A binder for this site has to cover a largely hydrophobic surface, formed by several helices, while accommodating the arginines and lysines around it. The target is a type I restriction-modification system subunit M N-terminal domain-containing protein from Rhodobacterales, possibly just one domain of it. Every structure here is a prediction, and effects on binding are computed from those structures rather than measured.

Target sequence: MNVQQHKKLTDDIWEIAKRLRGPYRPPQYRLVMLPMVVLRRLDCVLEDSIDRVHAECTRLKAAGTPEKAMERMLARVADPDRKQPLYNTSKYTFARLTADSENIAPNLVAYINGFSPTARAIFEKFNFAEQIQKLEDSNRLFHIV

The first baseline is a 63-residue minibinder that meets the target with helices 1 and 2: SNEFLLDLAIEILKIYKKKKKSKKSPEEKEKIKYLKMLYEELKYILKDDPEANKILEEMEKKL

Computed backbone of the complex, before any changes:
């Protein structure tokens, strides 16, 4: 990563940490810090391709494309030089999540579910779906997004 | 499969080592604490990947 990416990562980490230390943070906000950092880094890599991947996913589904073929094709649409199947098929970016604050929970779930299988598995390792639900039930999710 | 998480851990380690060497305000000390915490969490997640662990150990010595 270059110098601009280092500054962006540092700023993202610090911003998340500040939100976790605010007067409204419960003790379990620590459990979401790493998932949020990973989410922002994935957004940095994928945001420029989100619309073309979403459109291609819609087309391939309508054509009845087998799932394995879809994964290969969508990964190439996202980045033809990257060999790993890293993409997101949702209509969301982090900016679009924050722009629609009233629907943060369902939109964040859709965003995470839109990741390619290997990226989605990262959030399963964090048990992040459970943390999203807990934060939404306590009306705190919009504070950390 | 673990390439993304490994790259992230290496990046955080680089930033941590750089900041640890510089003059520290209270705010900078807190940033260093979170960087260390995040690195250790990523290292724990990667613990069952021997290639990733080898790379992280080498980077810890180099930096």
């Amino acid at each position: 990563m270059n110098v601009q990416q280092h500054k962006k990562l540092t700023d993202d980490i610090w911003e998340i940490a500040k939100r976790l230390r605010g007067p409204y943070r419960p003790p379990q906000y620590r459990l979401v810090m790493l998932p949020m950092v990973v989410l922002r880094r994935l957004d940095c890599v994928l945001e420029d391709s989100i619309d073309r991947v979403h459109a291609e996913c819609t087309r391939l589904k309508a054509a009845g494309t087998p799932e394995k073929a879809m994964e290969r094709m969508l990964a190439r649409v996202a980045d033809p030089d990257r060999k790993q199947p890293l993409y997101n098929t949702s209509k969301y970016t982090f900016a679009r999540l924050t722009a629609d604050s009233e629907n943060i929970a369902p939109n964040l779930v859709a965003y995470i579910n839109g990741f390619s299988p290997t990226a989605r598995a990262i959030f399963e390792k964090f048990n992040f779906a459970e943390q999203i639900q807990k934060l939404e039930d306590s009306n705190r999710l919009f504070h950390i997004v | 499969s673990n390439e993304f998480l490994l790259d992230l851990a290496i990046e955080i380690l680089k930033i941590y080592k750089k900041k640890k060497k510089s003059k520290k305000s209270p705010e900078e000390k807190e940033k260093i604490k979170y960087l260390k915490m995040l690195y250790e969490e990523l290292k724990y997640i990667l613990k069952d990947d021997p290639e990733a662990n080898k790379i992280l150990e080498e980077m810890e010595k180099k930096l």

The first design changes binder methionine 37 to tryptophan. This helix 2 methionine rests against the target's Arg30 and Met33. Relative to the baseline, the mutant is predicted to bind worse. Tryptophan keeps those contacts and adds target Tyr29, but its rigid ring may fit less comfortably than a flexible chain.

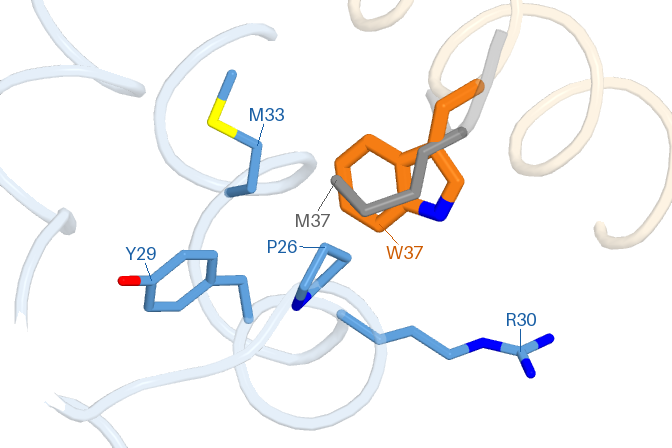
Methionine 37 (gray) to tryptophan (orange), with the target's Tyr29, Arg30 and Met33 in blue. Dashes in these pictures mark polar contacts in a single prediction; the text follows the consensus of the predictions, so the two can differ.

On helix 1, phenylalanine 4 to arginine replaces a ring lying against the target's Arg41 and Leu42. Predicted binding is greatly diminished. Arginine loses both partners and reaches target Leu86 instead. It likely covers this hydrophobic patch poorly, and brings positive charge near Arg41.

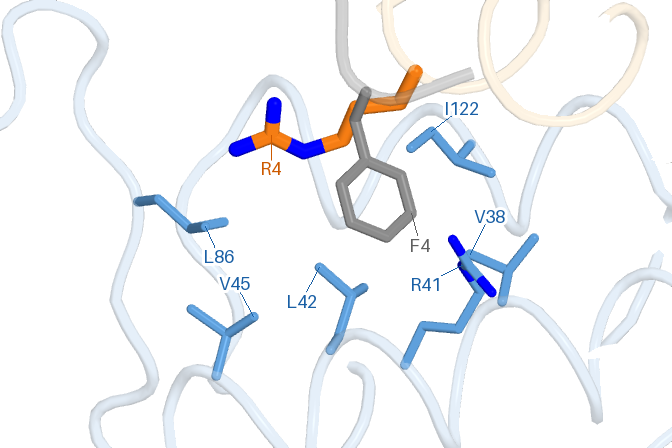
Phenylalanine 4 to arginine, near target Arg41, Leu42 and Leu86.

Leucine 5 to glutamate alters the next residue, which touches target Ile122. Against the baseline, this variant is predicted to bind more weakly. Glutamate still meets Ile122 and forms a salt bridge with target Lys125, while binder Asn2 and Glu3 lose hydrogen bonds. The ion pair apparently cannot repay the loss of a nonpolar side chain.

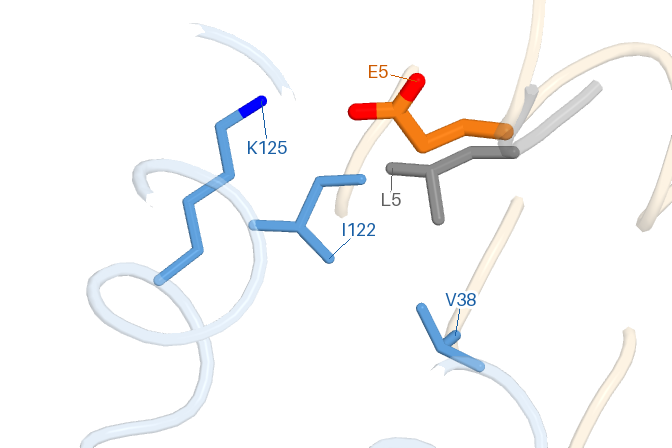
Leucine 5 to glutamate, near target Val38, Ile122 and Lys125.

Glutamate 27 to aspartate shortens a helix 2 residue that touches and hydrogen-bonds to target Trp14. The computed verdict is essentially no change. Aspartate keeps the contact without the hydrogen bond, suggesting that the bond contributes little.

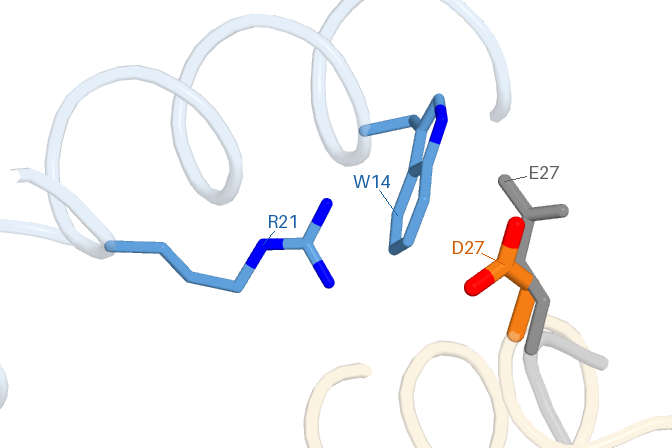
Glutamate 27 to aspartate, near target Trp14 and Arg21.

One design combines lysine 19 to leucine, leucine 35 to phenylalanine and glutamate 41 to glycine. Lys19, on helix 1, grazes target Thr10; on helix 2, Leu35 brushes target Ile13, and Glu41 skims target Arg30 and Leu34. This design is predicted to bind better, and it becomes the baseline. Phe35 settles against Thr10 and Ile13, while Leu19 and Gly41 make little or no contact. The larger ring plausibly fills a gap, but no single mutation can be credited.

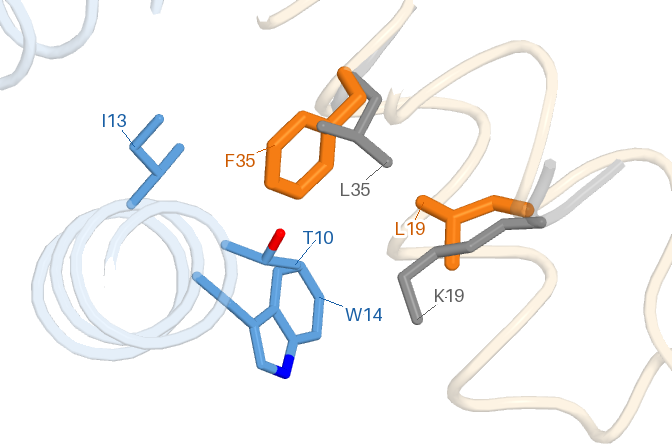
Leucine 35 to phenylalanine and lysine 19 to leucine, near target Thr10, Ile13 and Trp14.

Leucine 5 to glutamine revisits a residue now touching the target's Val38 and Ile122. Modelled binding is diminished. Glutamine keeps Ile122 but loses Val38. Together with the glutamate result, this suggests that polarity itself is costly here, even without charge.

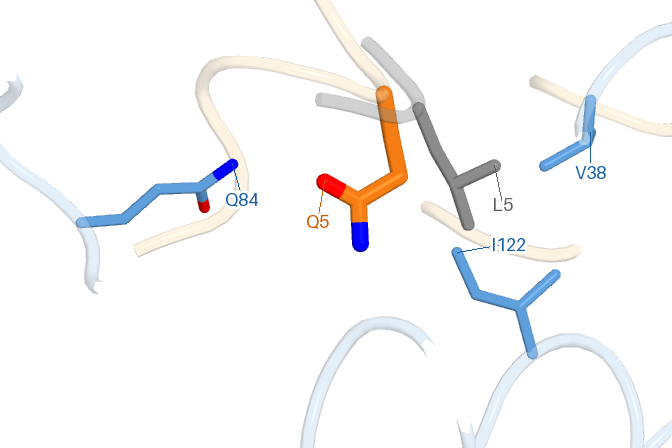
Leucine 5 to glutamine, near target Val38, Gln84 and Ile122.

Leucine 38 to valine trims a helix 2 side chain set against the target's Met33, Leu34 and Val37. The variant is predicted to bind more tightly and is carried forward. Valine gives up Leu34, while binder Leu8 regains contact with target Leu9. The smaller residue may let the helices seat better, though the contacts alone do not establish that.

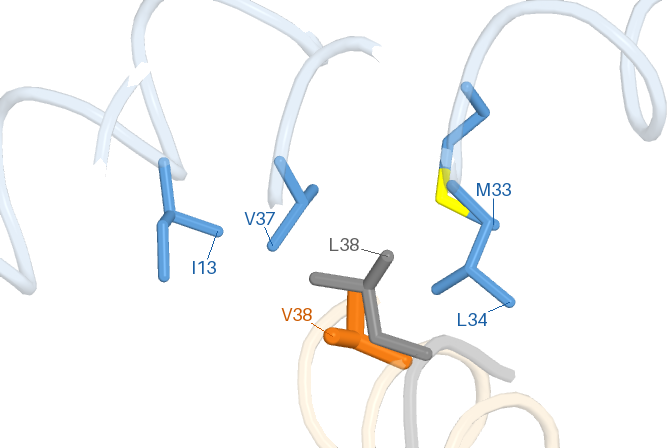
Leucine 38 to valine, near target Met33, Leu34 and Val37.

Lysine 36 to leucine changes a helix 2 position with no lasting target contact. The predicted verdict is impairment. Leucine makes no steady contact either, but binder Tyr34 loses its packing and hydrogen bond with target Ile13. The effect seems indirect, and its cause is unclear.

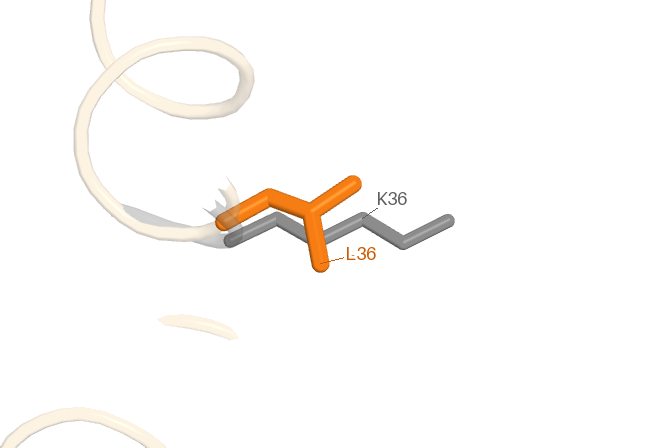
Lysine 36 to leucine, with no target residue close enough to draw.

Isoleucine 45 to tyrosine enlarges a helix 2 residue touching target Phe126. The mutant is expected to bind about as well as the baseline, which stays. Tyrosine also reaches the target's Leu34 and Lys125, so there seems to be room here but little reward for filling it.

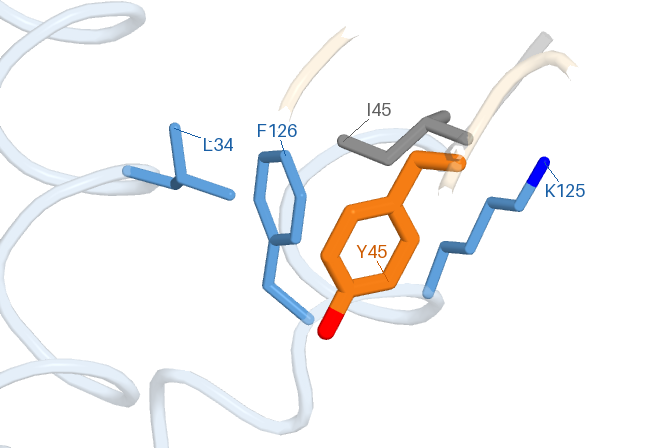
Isoleucine 45 to tyrosine, near target Leu34, Lys125 and Phe126.

At the binder's N-terminus, serine 1 to alanine replaces a residue hydrogen-bonded to target Gln84. Computed binding is diminished. Alanine bonds to Gln84 through its backbone and touches target Thr118, while binder Tyr34 loses its hold on target Ile13 and Met33. Losing the hydroxyl may shift the pose.

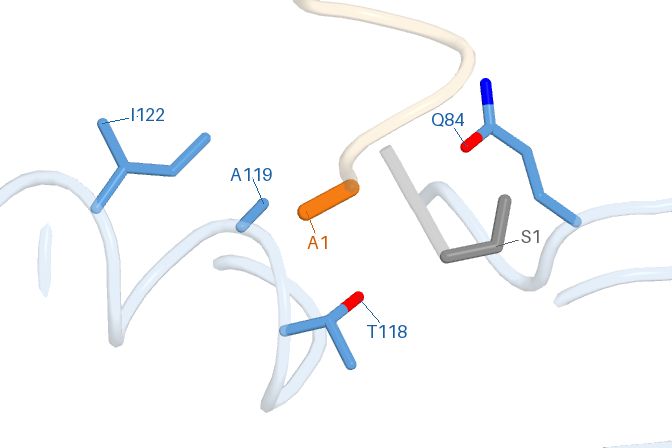
Serine 1 to alanine, with the old binder laid onto the new pose, near target Gln84 and Thr118.

Glutamate 11 to threonine shortens a helix 1 residue that touches target Met1 and hydrogen-bonds to target His6. The variant is expected to bind more weakly. Threonine contacts the target's Met1, His6 and Leu9 without that bond, and binder Ile15 loses His6 and Thr10. A short, branched side chain probably lacks the reach of glutamate.

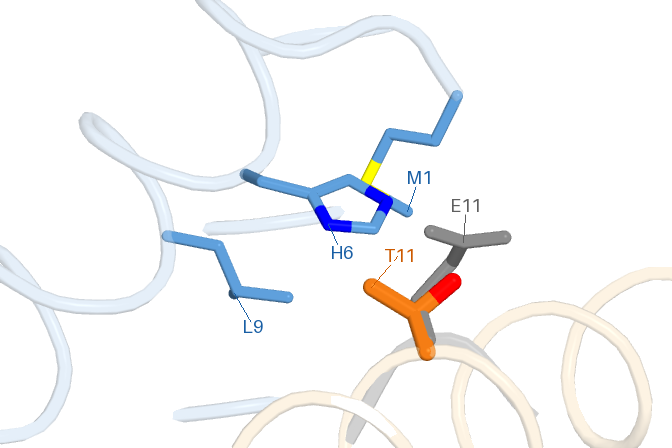
Glutamate 11 to threonine, near target Met1, His6 and Leu9.

Leucine 8 to phenylalanine puts a ring on helix 1 where leucine meets the target's Leu9, Val38 and Arg41. The computed verdict is improvement, making this the baseline. Phe8 lies against the target's Val37 and Arg41, and binder Ser1 and Glu3 gain backbone hydrogen bonds with target Gln84. The broad ring may suit the flat face of the arginine and help seat the N-terminus.

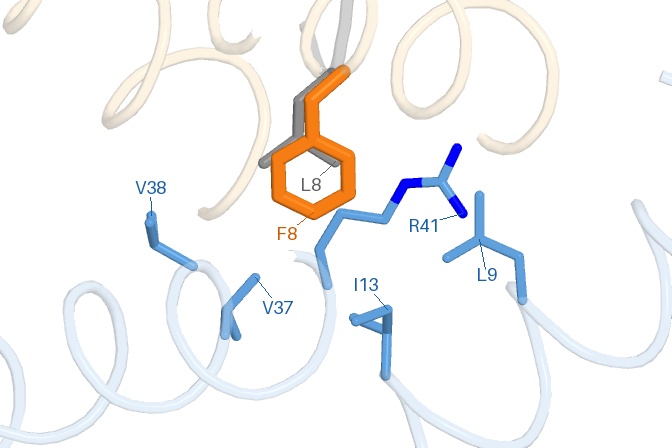
Leucine 8 to phenylalanine, near target Leu9, Val37, Val38 and Arg41.

Glutamate 27 to isoleucine replaces a residue that now only grazes target Trp14. The mutant is predicted to bind about the same and is not kept. Isoleucine finds no steady partner; like aspartate, it suggests that this position is peripheral.

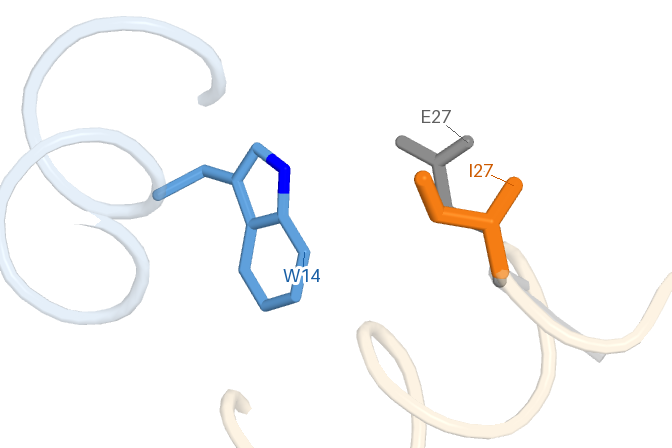
Glutamate 27 to isoleucine, near target Trp14.

Methionine 37 to isoleucine returns to a side chain now touching the target's Tyr29 and Met33. Predicted binding is diminished. Isoleucine loses Tyr29, and binder Phe35 loses target Trp14. Since tryptophan also fares worse, methionine's slender, flexible shape may matter more than hydrophobicity alone.

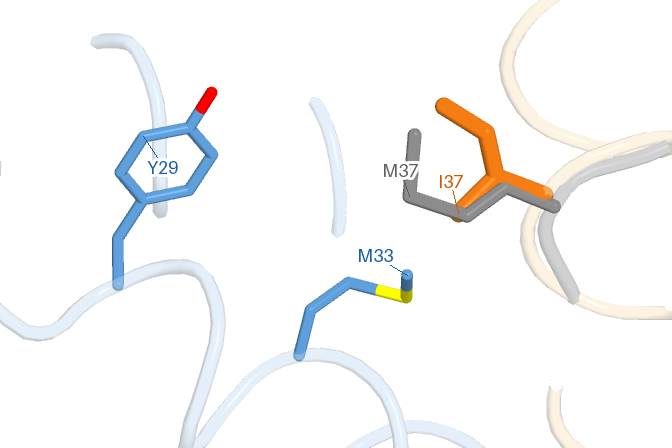
Methionine 37 to isoleucine, near target Tyr29 and Met33.

Glutamate 3 to isoleucine alters a helix 1 residue that touches target Gln84 and hydrogen-bonds with it. The variant and the baseline are predicted to bind about equally, and glutamate stays. Isoleucine keeps the contact without the bonds, so they appear dispensable.

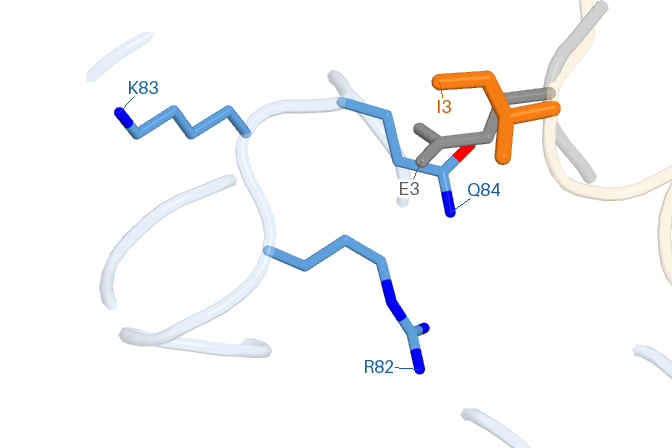
Glutamate 3 to isoleucine, near target Arg82, Lys83 and Gln84.

Lysine 31 to phenylalanine replaces a helix 2 side chain lying along target Trp14. The predicted verdict is severe impairment. No reliable bound arrangement emerges, so there are no contacts to explain it. A rigid ring may crowd a space that lysine can bend through.

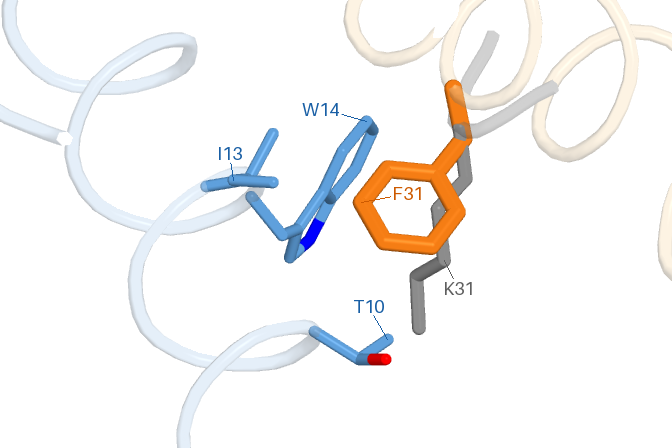
Lysine 31 to phenylalanine, near target Thr10, Ile13 and Trp14.

Serine 1 to glutamine lengthens a residue whose backbone now hydrogen-bonds to target Gln84. The mutant is expected to bind about the same and is not adopted. Glutamine keeps that bond. Set beside alanine, it hints that a polar residue suits this end, although the two are compared with different baselines.

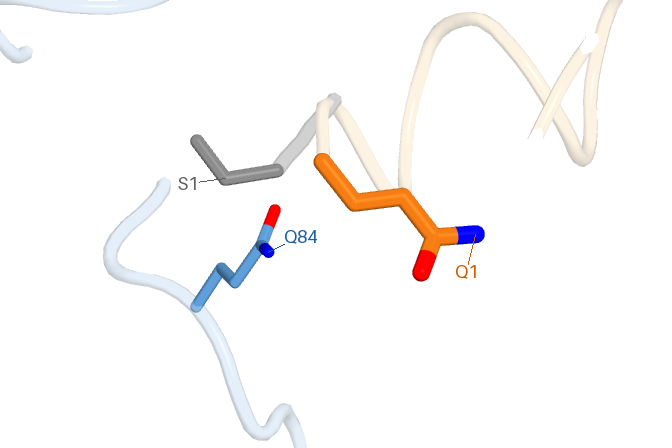
Serine 1 to glutamine, near target Gln84.

Another design combines leucine 5 to isoleucine, tyrosine 34 to alanine and leucine 42 to tyrosine. Leu5 touches target Ile122. On helix 2, Leu42 touches target Leu34, while Tyr34 spans the target's Ile13, Trp14, Ala17 and Met33 and hydrogen-bonds to the Ile13 backbone. Predicted binding is greatly diminished. Ala34 retains only Trp14, Ile5 merely brushes target Val38, and the binder's hydrogen bonds with target Gln84 vanish. Tyr42 adds packing and backbone hydrogen bonding around the target's Leu34 and Val38. Removing the Tyr34 ring is a plausible cause, but the mutations cannot be separated.

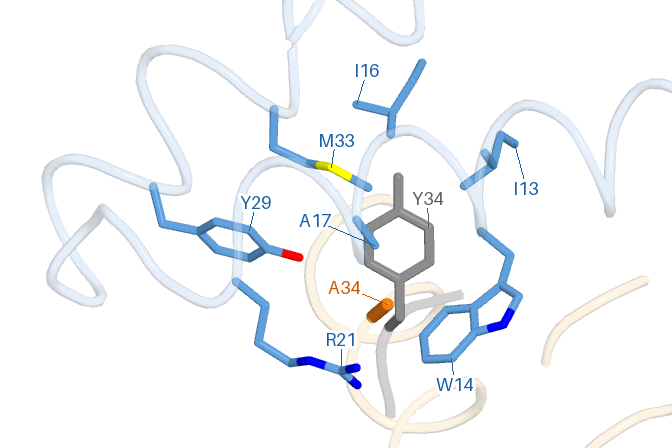
Tyrosine 34 to alanine, near target Ile13, Trp14, Ala17 and Met33.

The best design carries lysine 19 to leucine, leucine 35 to phenylalanine, glutamate 41 to glycine, leucine 38 to valine and leucine 8 to phenylalanine. It is predicted to bind far better than the start, with a confidently modelled interface.

Its sequence: SNEFLLDFAIEILKIYKKLKKSKKSPEEKEKIKYFKMVYEGLKYILKDDPEANKILEEMEKKL

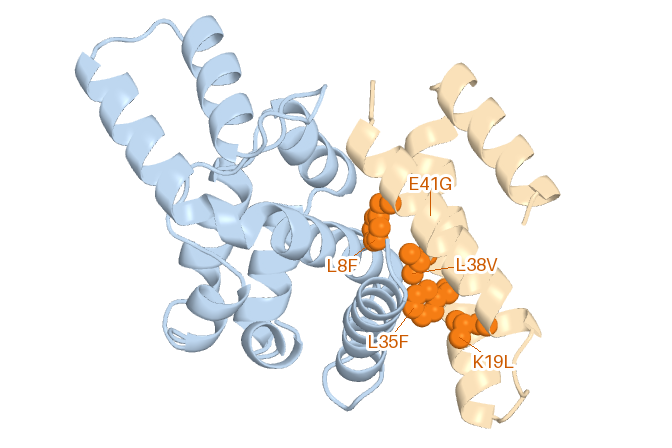
The whole final complex, with the target pale blue, the binder pale orange and the changed side chains as orange spheres.

The predictions favor a hydrophobic face with carefully matched shapes. On binder helix 1, that means phenylalanines at 4 and 8 around target Arg41, leucine at 5 against target Ile122, and glutamate rather than threonine at 11. On helix 2, they favor flexible Lys31 along target Trp14, with Met37 and compact Val38 against target Met33. Binder Tyr34 and Phe35 cover the target's Ile13 and Trp14, though neither is tested alone. Binder positions 3, 27 and 45 tolerate the substitutions tried, while position 1 may prefer a polar residue.

The predictions argue against arginine at binder position 4, polar residues at 5, a ring at 31, bulky or branched replacements at 37, and leucine in place of Lys36. Added contacts alone do not reliably improve predicted binding; what seems to count is how well each side chain lets both helices sit on the target.